Changing an antibody Fv against an Elizabethkingia anophelis heme-degrading domain protein

This site posed the problem of matching a surface where charged side chains and exposed loop backbone lay among a few hydrophobic patches. Polar groups give up water when buried, so a binder needs to offer them new partners. The target was a heme-degrading domain-containing protein from Elizabethkingia anophelis. All structures and binding effects here were computed, not measured.

Target sequence: MEIINLEQFNNRIAFEIGTKVIDLAKSRNQYIAIEIIRLNHTVFLYVDDTLSMDKNNWLRRKSNVSKQFGRSSLSVKNSLLNSNTTLYEKYGLNENDYTAKGGSIPIFVKEAGMVALITVSGLQDEEDHNIIIEALENYLK

Starting Fv, numbered sequentially along each chain: VH: QVQLVESGGGVVQPGRSLRLSCAASGFTFSDYEMHWVRQAPGKGLEWVALIERLKGDKYYSDSVKGRFTISRDNSKNTLYLQLKSLRPDDTAVYYCVGISDPPDRDVKEHWGQGTLVTVSS VL: DIQMTQSPSSLSASIGDRVTITCRASRHVEEELNWYQHKPGRAPKLLIYEASSRAAGVPSRFSGSGSGTDFTFTISSLQPEDFATYYCQQSYGHTRAFGGGTKVDIK

Structure prediction before any mutation:
């Protein structure tokens, strides 16, 4: 899944989605950091006590990729690997601010476009990506 | 106790085959990406192959691609390397390596003590 | 495969010296660069991952820096147990490659 499409998005929906992701991680004995941002401000942030949040700025660097490309950071990673290149080599995007690792997905609302970014860290990058999708599928049921 | 124990090394003639095994214990084997690394006498370390934990995709160095096959059996906690069409420059100590690299936590990496493969005519 | 050029190939140093080793990748590898210590008769040991993160239990005198193509490993004050061969290893993408190694001898 390269993007999330919702009928609406607001801060309460961000809290509900973020909480669903955390609950799913807990049910699997997994420890994560999660951030949901709107435009340039955070509307949901959780970091498990077992994680060190700021060493590599994974949440920010992943979300910068999904924001830049309008699609999941995992899909950008796969595109770069299939082309045998890097963000810097192809786009001049520096690793201090960007990393093409899975775990960030843009949220779109019809007629409004991209409204938010949801980003997870603390698992392997495909797992960071997939836990968002799985929690969202349960949320929308 | 974490252990990785390689076996199956020995002396073989060029063109022959060997199968290396690595028995793992003391950790959750299925959570680890598994690698083979070798060191020829008097030379540096050379990465040989890896097999992913999730999808089980396999990747090889150019020096062994097409001749070596990595595989794993999670039910037996065992990693394998099938070495075919062996050459004298495949002579090395072969190390089994397990890596668990979750972001924002310490990397866990375990090495075996190695098994010697000697390819000579 | 990505080529890793490690330098110097050997050096002699005294206890207490600052030791610096460099690696250059043949193409951009972001921060996906690791440093290993290898002593004769023992398995290699990971010291630094992601260019600058110390592995668990690794003393603070070991450090790494760099990104992209140029990387540096430093021992701030060499100890008797640090005489070994050191390797960089790139871990970008699906394959790996080690540098040629740097043997650190006592003098």
């Amino acid at each position: 899944m390269e993007i999330i499409n919702l009928e609406q998005f607001n801060n309460r929906i961000a809290f509900e989605i973020g909480t669903k992701v955390i609950d799913l991680a807990k049910s699997r004995n997994q420890y994560i950091a999660i951030e949901i941002i709107r435009l340039n401000h955070t509307v949901f942030l959780y970091v498990d006590d077992t994680l060190s949040m700021d060493k590599n700025n994974w949440l920010r660097r992943k979300s910068n990729v999904s924001k830049q490309f309008g699609r999941s950071s995992l899909s950008v990673k796969n595109s770069l690997l299939n082309s045998n290149t890097t963000l810097y080599e192809k786009y001049g995007l520096n690793e201090n601010d960007y990393t093409a690792k899975g775990g960030s997905i843009p949220i779109f609302v019809k007629e409004a476009g991209m409204v938010a970014l949801i980003t997870v860290s603390g698992l392997q990058d495909e797992e960071d990506h997939n836990i968002i999708i799985e929690a969202l599928e349960n949320y929308l049921k | 106790q974490v252990q990785l124990v390689e076996s199956g090394g020995g002396v073989v003639q060029p063109g022959r085959s060997l199968r290396l095994s690595c028995a793992a214990s003391g950790f959750t084997f299925s959570d680890y990406e598994m690698h083979w690394v070798r060191q020829a006498p008097g030379k540096g370390l050379e990465w040989v192959a890896l097999i992913e934990r999730l999808k089980g995709d396999k990747y090889y160095s150019d020096s062994v691609k097409g001749r070596f096959t990595i595989s794993r059996d999670n039910s037996k906690n065992t990693l394998y390397l099938q070495l075919k069409s062996l050459r004298p420059d495949d002579t090395a100590v072969y190390y089994c390596v397990g890596i668990s690299d979750p972001p924002d936590r310490d990397v866990k990496e375990h090495w075996g003590q190695g098994t010697l493969v000697t390819v000579s005519s | 495969d990505i080529q890793m050029t490690q330098s110097p190939s050997s050096l002699s140093a005294s206890i207490g010296d600052r030791v610096t080793i460099t690696c250059r990748a043949s193409r951009h590898v972001e921060e996906e660069l690791n440093w290993y210590q290898h002593k004769p008769g023992r398995a290699p040991k990971l010291l630094i991952y992601e260019a600058s993160s110390r592995a668990a239990g690794v003393p603070s005198r070991f450090s790494g820096s760099g990104s992209g193509t140029d990387f540096t490993f430093t021992i701030s004050s060499l100890q008797p147990e640090d005489f070994a061969t050191y390797y960089c290893q790139q871990s970008y993408g699906h394959t790996r490659a080690f540098g040629g190694g740097t043997k650190v001898d006592i003098k």

Each mutant was built on and compared with the incumbent, the best design up to that point.

Heavy-chain D104->S, in CDR-H3, was predicted to bind more weakly. The aspartate had hydrogen-bonded to target W58 and S121. Serine may have lost those bonds without offering anything in return, but the mutant could not be placed reliably.

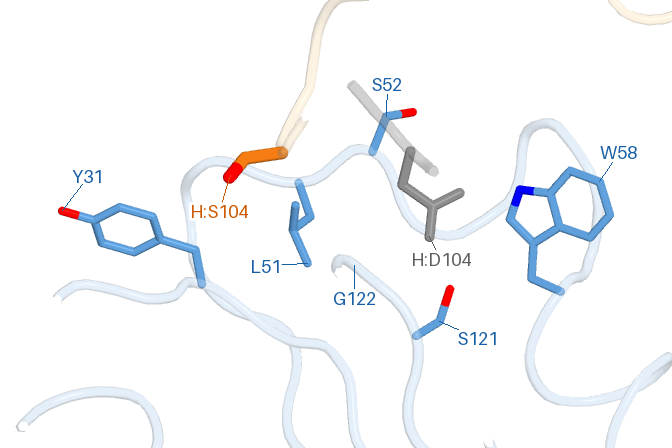
Heavy-chain D104->S is overlaid on the incumbent's pose near target W58 and S121, with the old side chain gray, the new one orange and target residues blue. These views use one predicted model apiece and draw its polar contacts as dashes; only those that persist from model to model count as bonds in the text.

Heavy-chain R53->W with light-chain G93->Y gave much weaker predicted binding. The CDR-H2 arginine had formed a salt bridge with target E127, while the CDR-L3 glycine had grazed target L81. No dependable structure emerged to show whether either ring fitted.

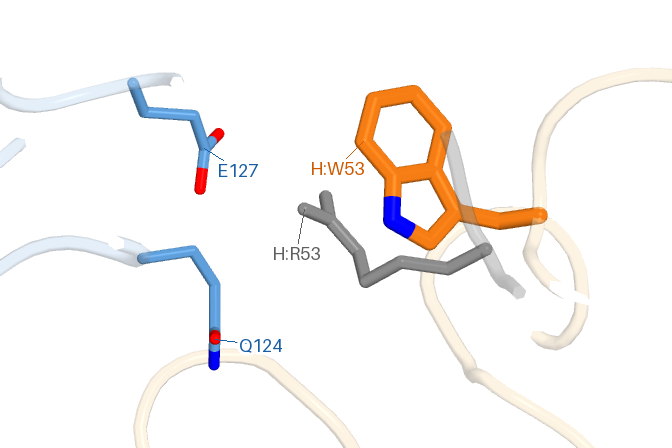
Heavy-chain R53->W is overlaid on the incumbent's pose beside target Q124 and E127.

A mutant combining heavy-chain L54->K and K55->N with light-chain R27->V was predicted to bind much more weakly. Both heavy-chain residues had only brushed target E126, whereas the CDR-L1 arginine had hydrogen-bonded to target N84 and paired with E89. Valine's side chain can do neither, a plausible cost, though the binding mode was uncertain.

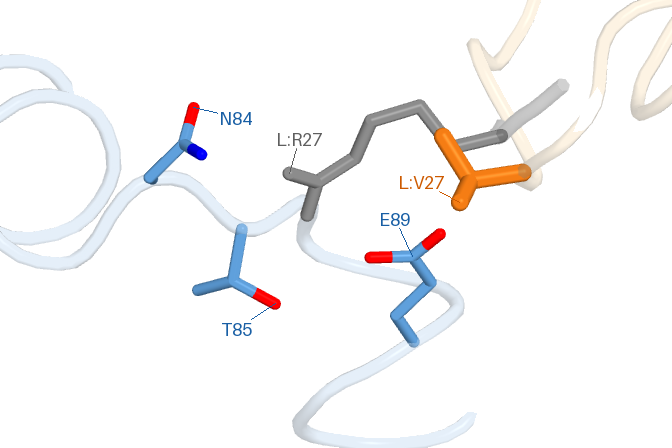
Light-chain R27->V is shown with target N84, T85 and E89.

Heavy-chain P102->Y plus light-chain E31->Y and Y92->K left predicted binding about the same. The heavy-chain tyrosine lay against target Q124. Light-chain Y31 traded a salt bridge with target R61 for packing against R61, E95 and N96 and a hydrogen bond to N96. Light-chain K92 gave up the ring's hold on target L81, T85 and T86. Gains and losses may have cancelled, and the changes were not kept.

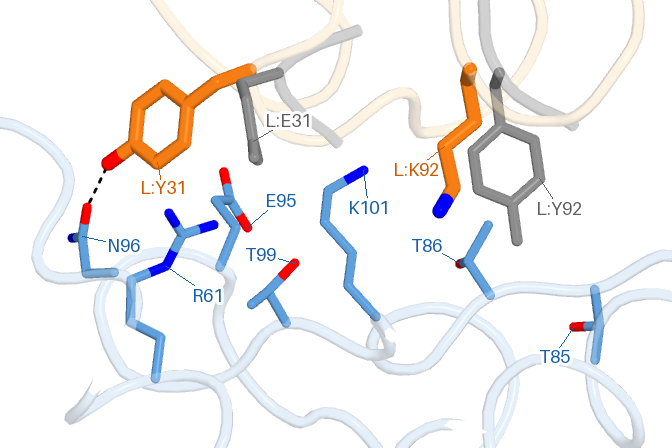
Light-chain E31->Y and Y92->K appear with target R61, T85, T86, E95 and N96.

With heavy-chain D104->S and light-chain R27->Y together, the Fv was expected to bind much more weakly. Its placement was unresolved, but the drop exceeded that for the serine alone, suggesting that the arginine's bonds to target N84 and E89 mattered.

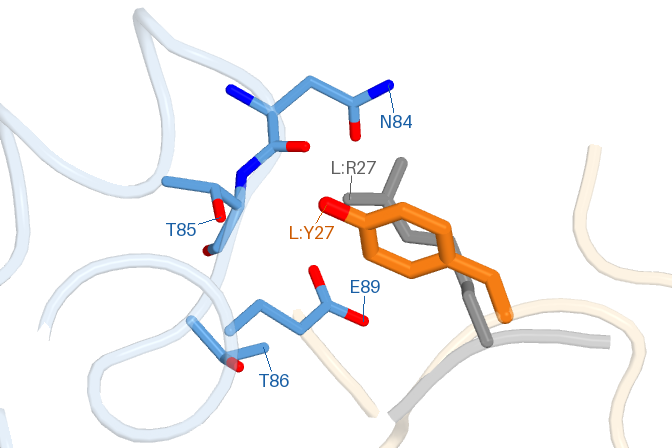
Light-chain R27->Y is superimposed on the incumbent's pose near target N84 and E89.

Heavy-chain D101->Y and light-chain E30->P weakened predicted binding sharply. The aspartate had bonded to target Q124 through its backbone, and the glutamate had made only glancing contacts. Those contacts did not explain the loss, and no trustworthy pose was found.

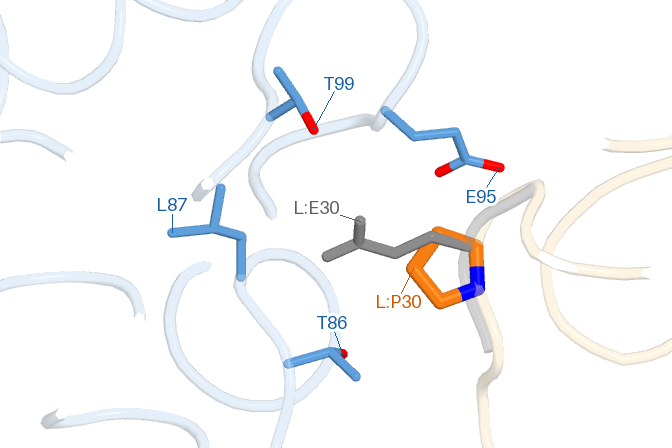
Light-chain E30->P is overlaid on the incumbent's pose among target T86, L87, E95 and T99.

Heavy-chain D104->Q with light-chain E30->N and H94->L was predicted to bind far more weakly. Glutamine, longer and uncharged, may have missed the aspartate's bonds to target W58 and S121. Both light-chain residues had been marginal contacts, but without a reliable structure neither could be ruled out.

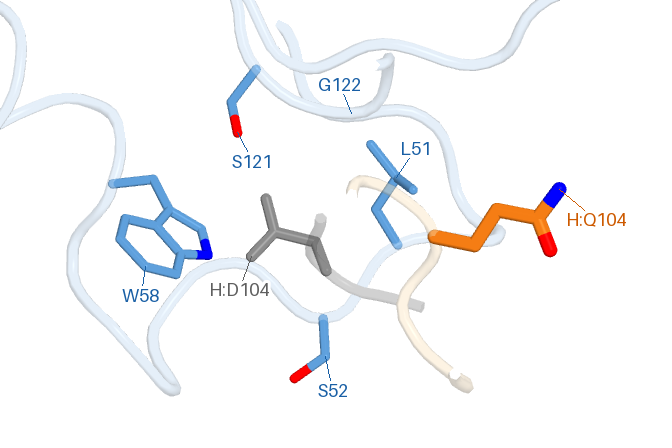
Heavy-chain D104->Q is superimposed on the incumbent's pose near target S52, W58 and S121.

Light-chain Y92->H on its own was predicted to bind more weakly. This CDR-L3 tyrosine had rested against target L81 and T86 and hydrogen-bonded to the T85 backbone. The smaller, more polar histidine probably could not do both jobs, although its position remained uncertain.

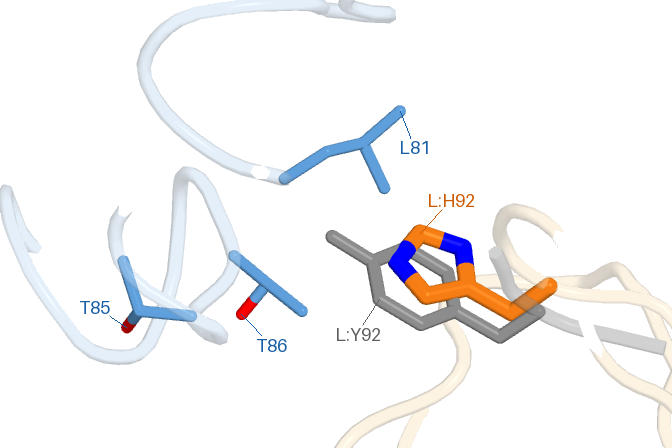
Light-chain Y92->H is shown with target L81, T85 and T86.

The mutant carrying heavy-chain R53->Y and light-chain R27->T was predicted to bind far more weakly. The heavy-chain arginine had paired with target E127, and the light-chain one had paired with target E89 and hydrogen-bonded to N84. Neither replacement is charged, and the short threonine may also have failed to reach target N84. With no reliable structure, the loss could not be assigned to either change.

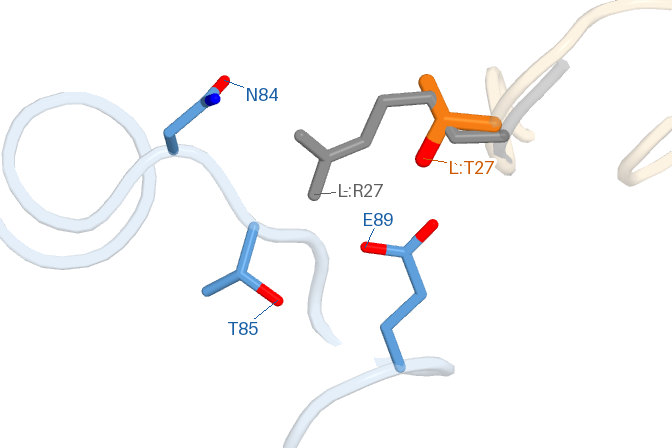
Light-chain R27->T is overlaid on the incumbent's pose beside target N84, T85 and E89.

Heavy-chain D104->G was predicted to bind more tightly and became the incumbent. Side-chain bonds to target W58 and S121 gave way to bonds from the glycine backbone to target S52. Heavy-chain D31 and R53 gained contacts with target Q124, while light-chain Y92 lost those with target L81 and T85. Glycine's flexibility perhaps let the loop settle in a way that serine had not.

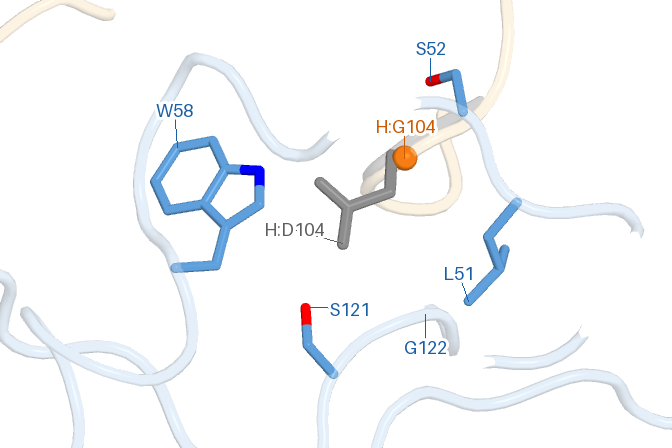
Heavy-chain D104->G is shown with target L51, S52, W58 and S121.

Pairing heavy-chain R53->H with light-chain G93->R made predicted binding much weaker. Histidine still lay against target Q124 but lost the incumbent's salt bridges to D125 and E127. Backbone bonds from heavy-chain D31 and D101 to target Q124 also disappeared. The new light-chain arginine reached target L81 and the T85 backbone, apparently too little to compensate.

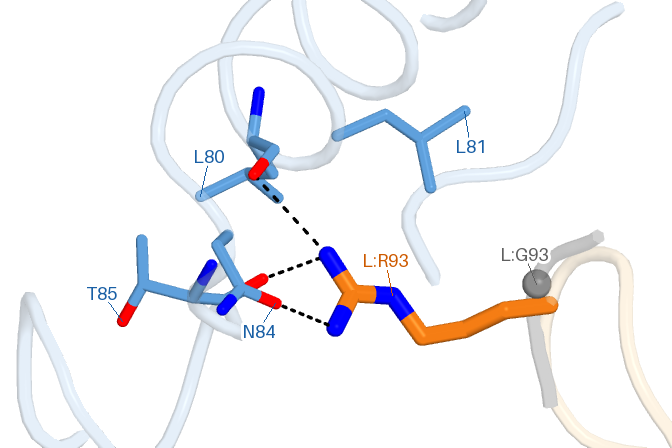
Light-chain G93->R appears beside target L80, L81, N84 and T85.

Heavy-chain S100->Y and P103->F, both in CDR-H3, gave a mutant predicted to bind more tightly, and both were carried forward. The tyrosine packed against target Q124, which serine had scarcely reached. Where proline had rested on target G122 and L123, phenylalanine made backbone hydrogen bonds to both, added another to S121, and nestled against W58, K62, K101 and D125. Replacing proline frees a backbone NH, and an aromatic ring suits tryptophan and lysine's hydrocarbon stem. Either feature could have helped, but neither change was tested alone.

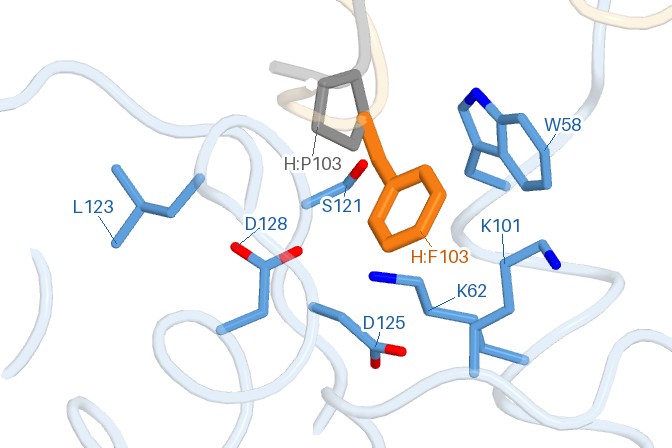
Heavy-chain P103->F is shown among target W58, K62, K101, L123 and D125.

The heavy-chain combination D31->E, K55->E and Y100->G was expected to bind much more weakly. Glycine removed the ring that had covered target Q124, and the lysine's replacement put negative charge near target E126. Both were plausible penalties, but no convincing pose confirmed them.

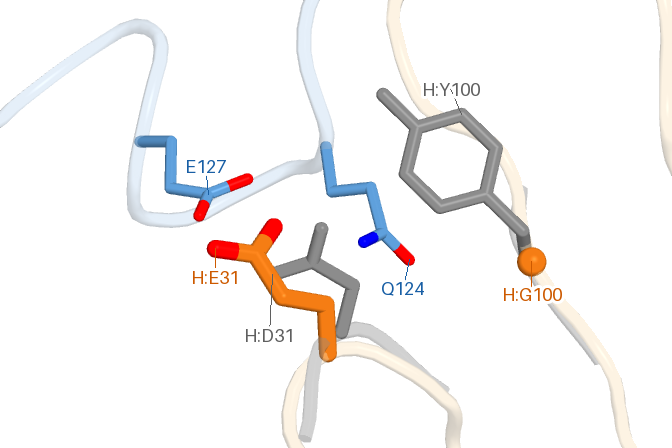
Heavy-chain Y100->G and D31->E are overlaid on the incumbent's pose near target Q124 and E127.

For heavy-chain R53->F, I99->S and P102->F, predicted binding fell steeply. Heavy-chain F53 kept packing against target Q124 and E127 without the arginine's polar bonds, S99 made no stable contact, and F102 lost the proline's close fit against target L123. Heavy-chain D101, F103 and R105 each lost a hydrogen bond, suggesting that CDR-H3 had been unsettled.

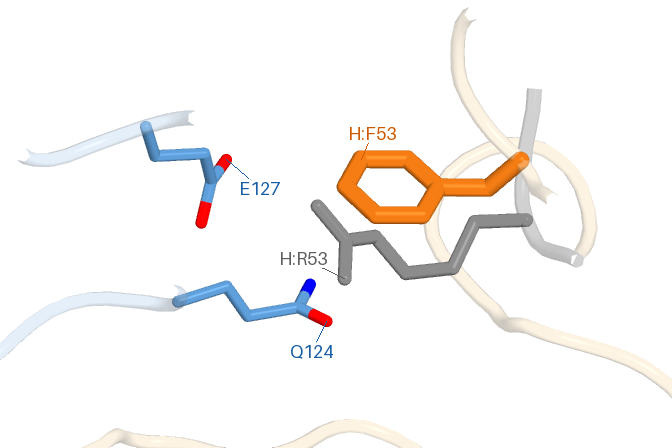
Heavy-chain R53->F appears with target Q124 and E127.

Light-chain H94->Y was predicted to bind much more weakly. The histidine had only skimmed target L81, and the mutant had no well-defined placement, so the contacts left this large effect unexplained.

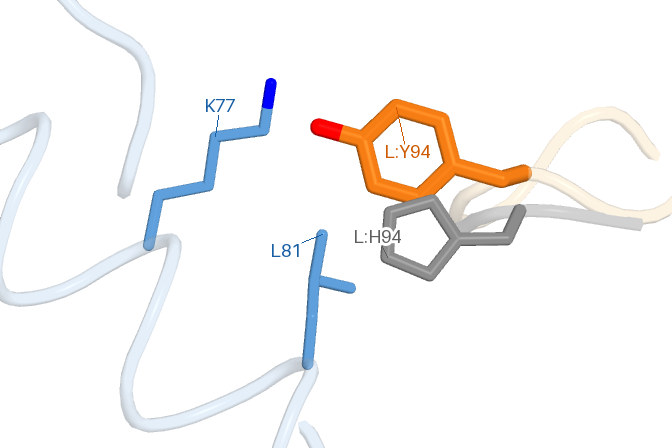
Light-chain H94->Y is superimposed on the incumbent's pose near target K77 and L81.

Heavy-chain R53->Y alone left predicted binding essentially unchanged, so the incumbent stayed. Tyrosine packed against target Q124 and E127, replacing a hydrogen bond and a salt bridge, while light-chain E50 lost its bond to target N56. The positive charge therefore seemed dispensable in this background.

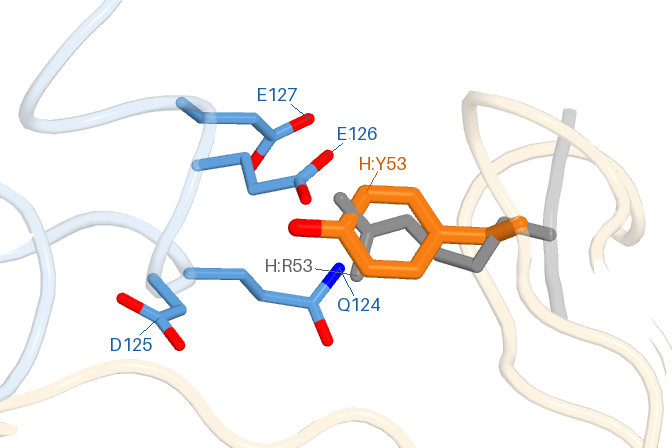
Heavy-chain R53->Y is shown beside target Q124, D125, E126 and E127.

Heavy-chain R53->Y, D101->S and G104->D together were predicted to bind more tightly, and all were kept. The tyrosine again lay against target Q124 and E127, and serine preserved the backbone bond to Q124. The glycine had by then retained only faint contacts, whereas the restored aspartate bonded to target S121 and the S52 backbone and packed against M53 and W58. Heavy-chain F103 lost its bond to target S121 but gained contact with Q124. The altered loop may have suited aspartate better than the original did, though its contribution was not isolated.

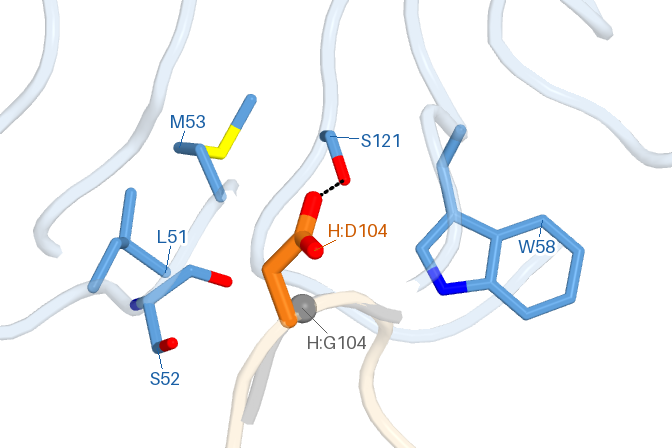
Heavy-chain G104->D appears with target S52, M53, W58 and S121.

That mutant was the best overall and was predicted to bind far more tightly than the starting Fv, with a confidently modelled interface. Its net changes were heavy-chain R53->Y, S100->Y, D101->S and P103->F.

Final sequence: VH: QVQLVESGGGVVQPGRSLRLSCAASGFTFSDYEMHWVRQAPGKGLEWVALIEYLKGDKYYSDSVKGRFTISRDNSKNTLYLQLKSLRPDDTAVYYCVGIYSPFDRDVKEHWGQGTLVTVSS VL: DIQMTQSPSSLSASIGDRVTITCRASRHVEEELNWYQHKPGRAPKLLIYEASSRAAGVPSRFSGSGSGTDFTFTISSLQPEDFATYYCQQSYGHTRAFGGGTKVDIK

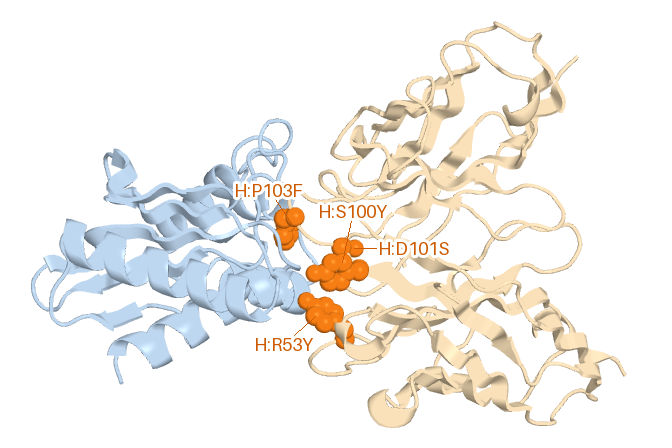
The whole complex is shown with the target pale blue, the binder pale orange and side chains that differ from the start as orange spheres.

The predictions favored a CDR-H3 that matched the target's G122 to Q124 loop with backbone hydrogen bonds, with a heavy-chain aromatic at 103 against target W58 and its neighboring lysines, and another at 100 over target Q124. Heavy-chain P102 covered target L123, and heavy-chain R105 bonded to exposed target backbone. Heavy-chain 104 suited glycine or aspartate depending on its neighbors, while heavy-chain 53 accepted arginine or tyrosine.

On the light chain, the predictions favored keeping R27 opposite target N84 and E89, glutamates at 31 and 32 opposite target R61 and K101, and Y92 against target L81 and T86. The clearest things to avoid were serine at heavy-chain 104, histidine at light-chain 92 and tyrosine at light-chain 94, each of which weakened predicted binding on its own. Replacing light-chain R27 or enlarging light-chain G93 also fared poorly, though these were only tried alongside other changes.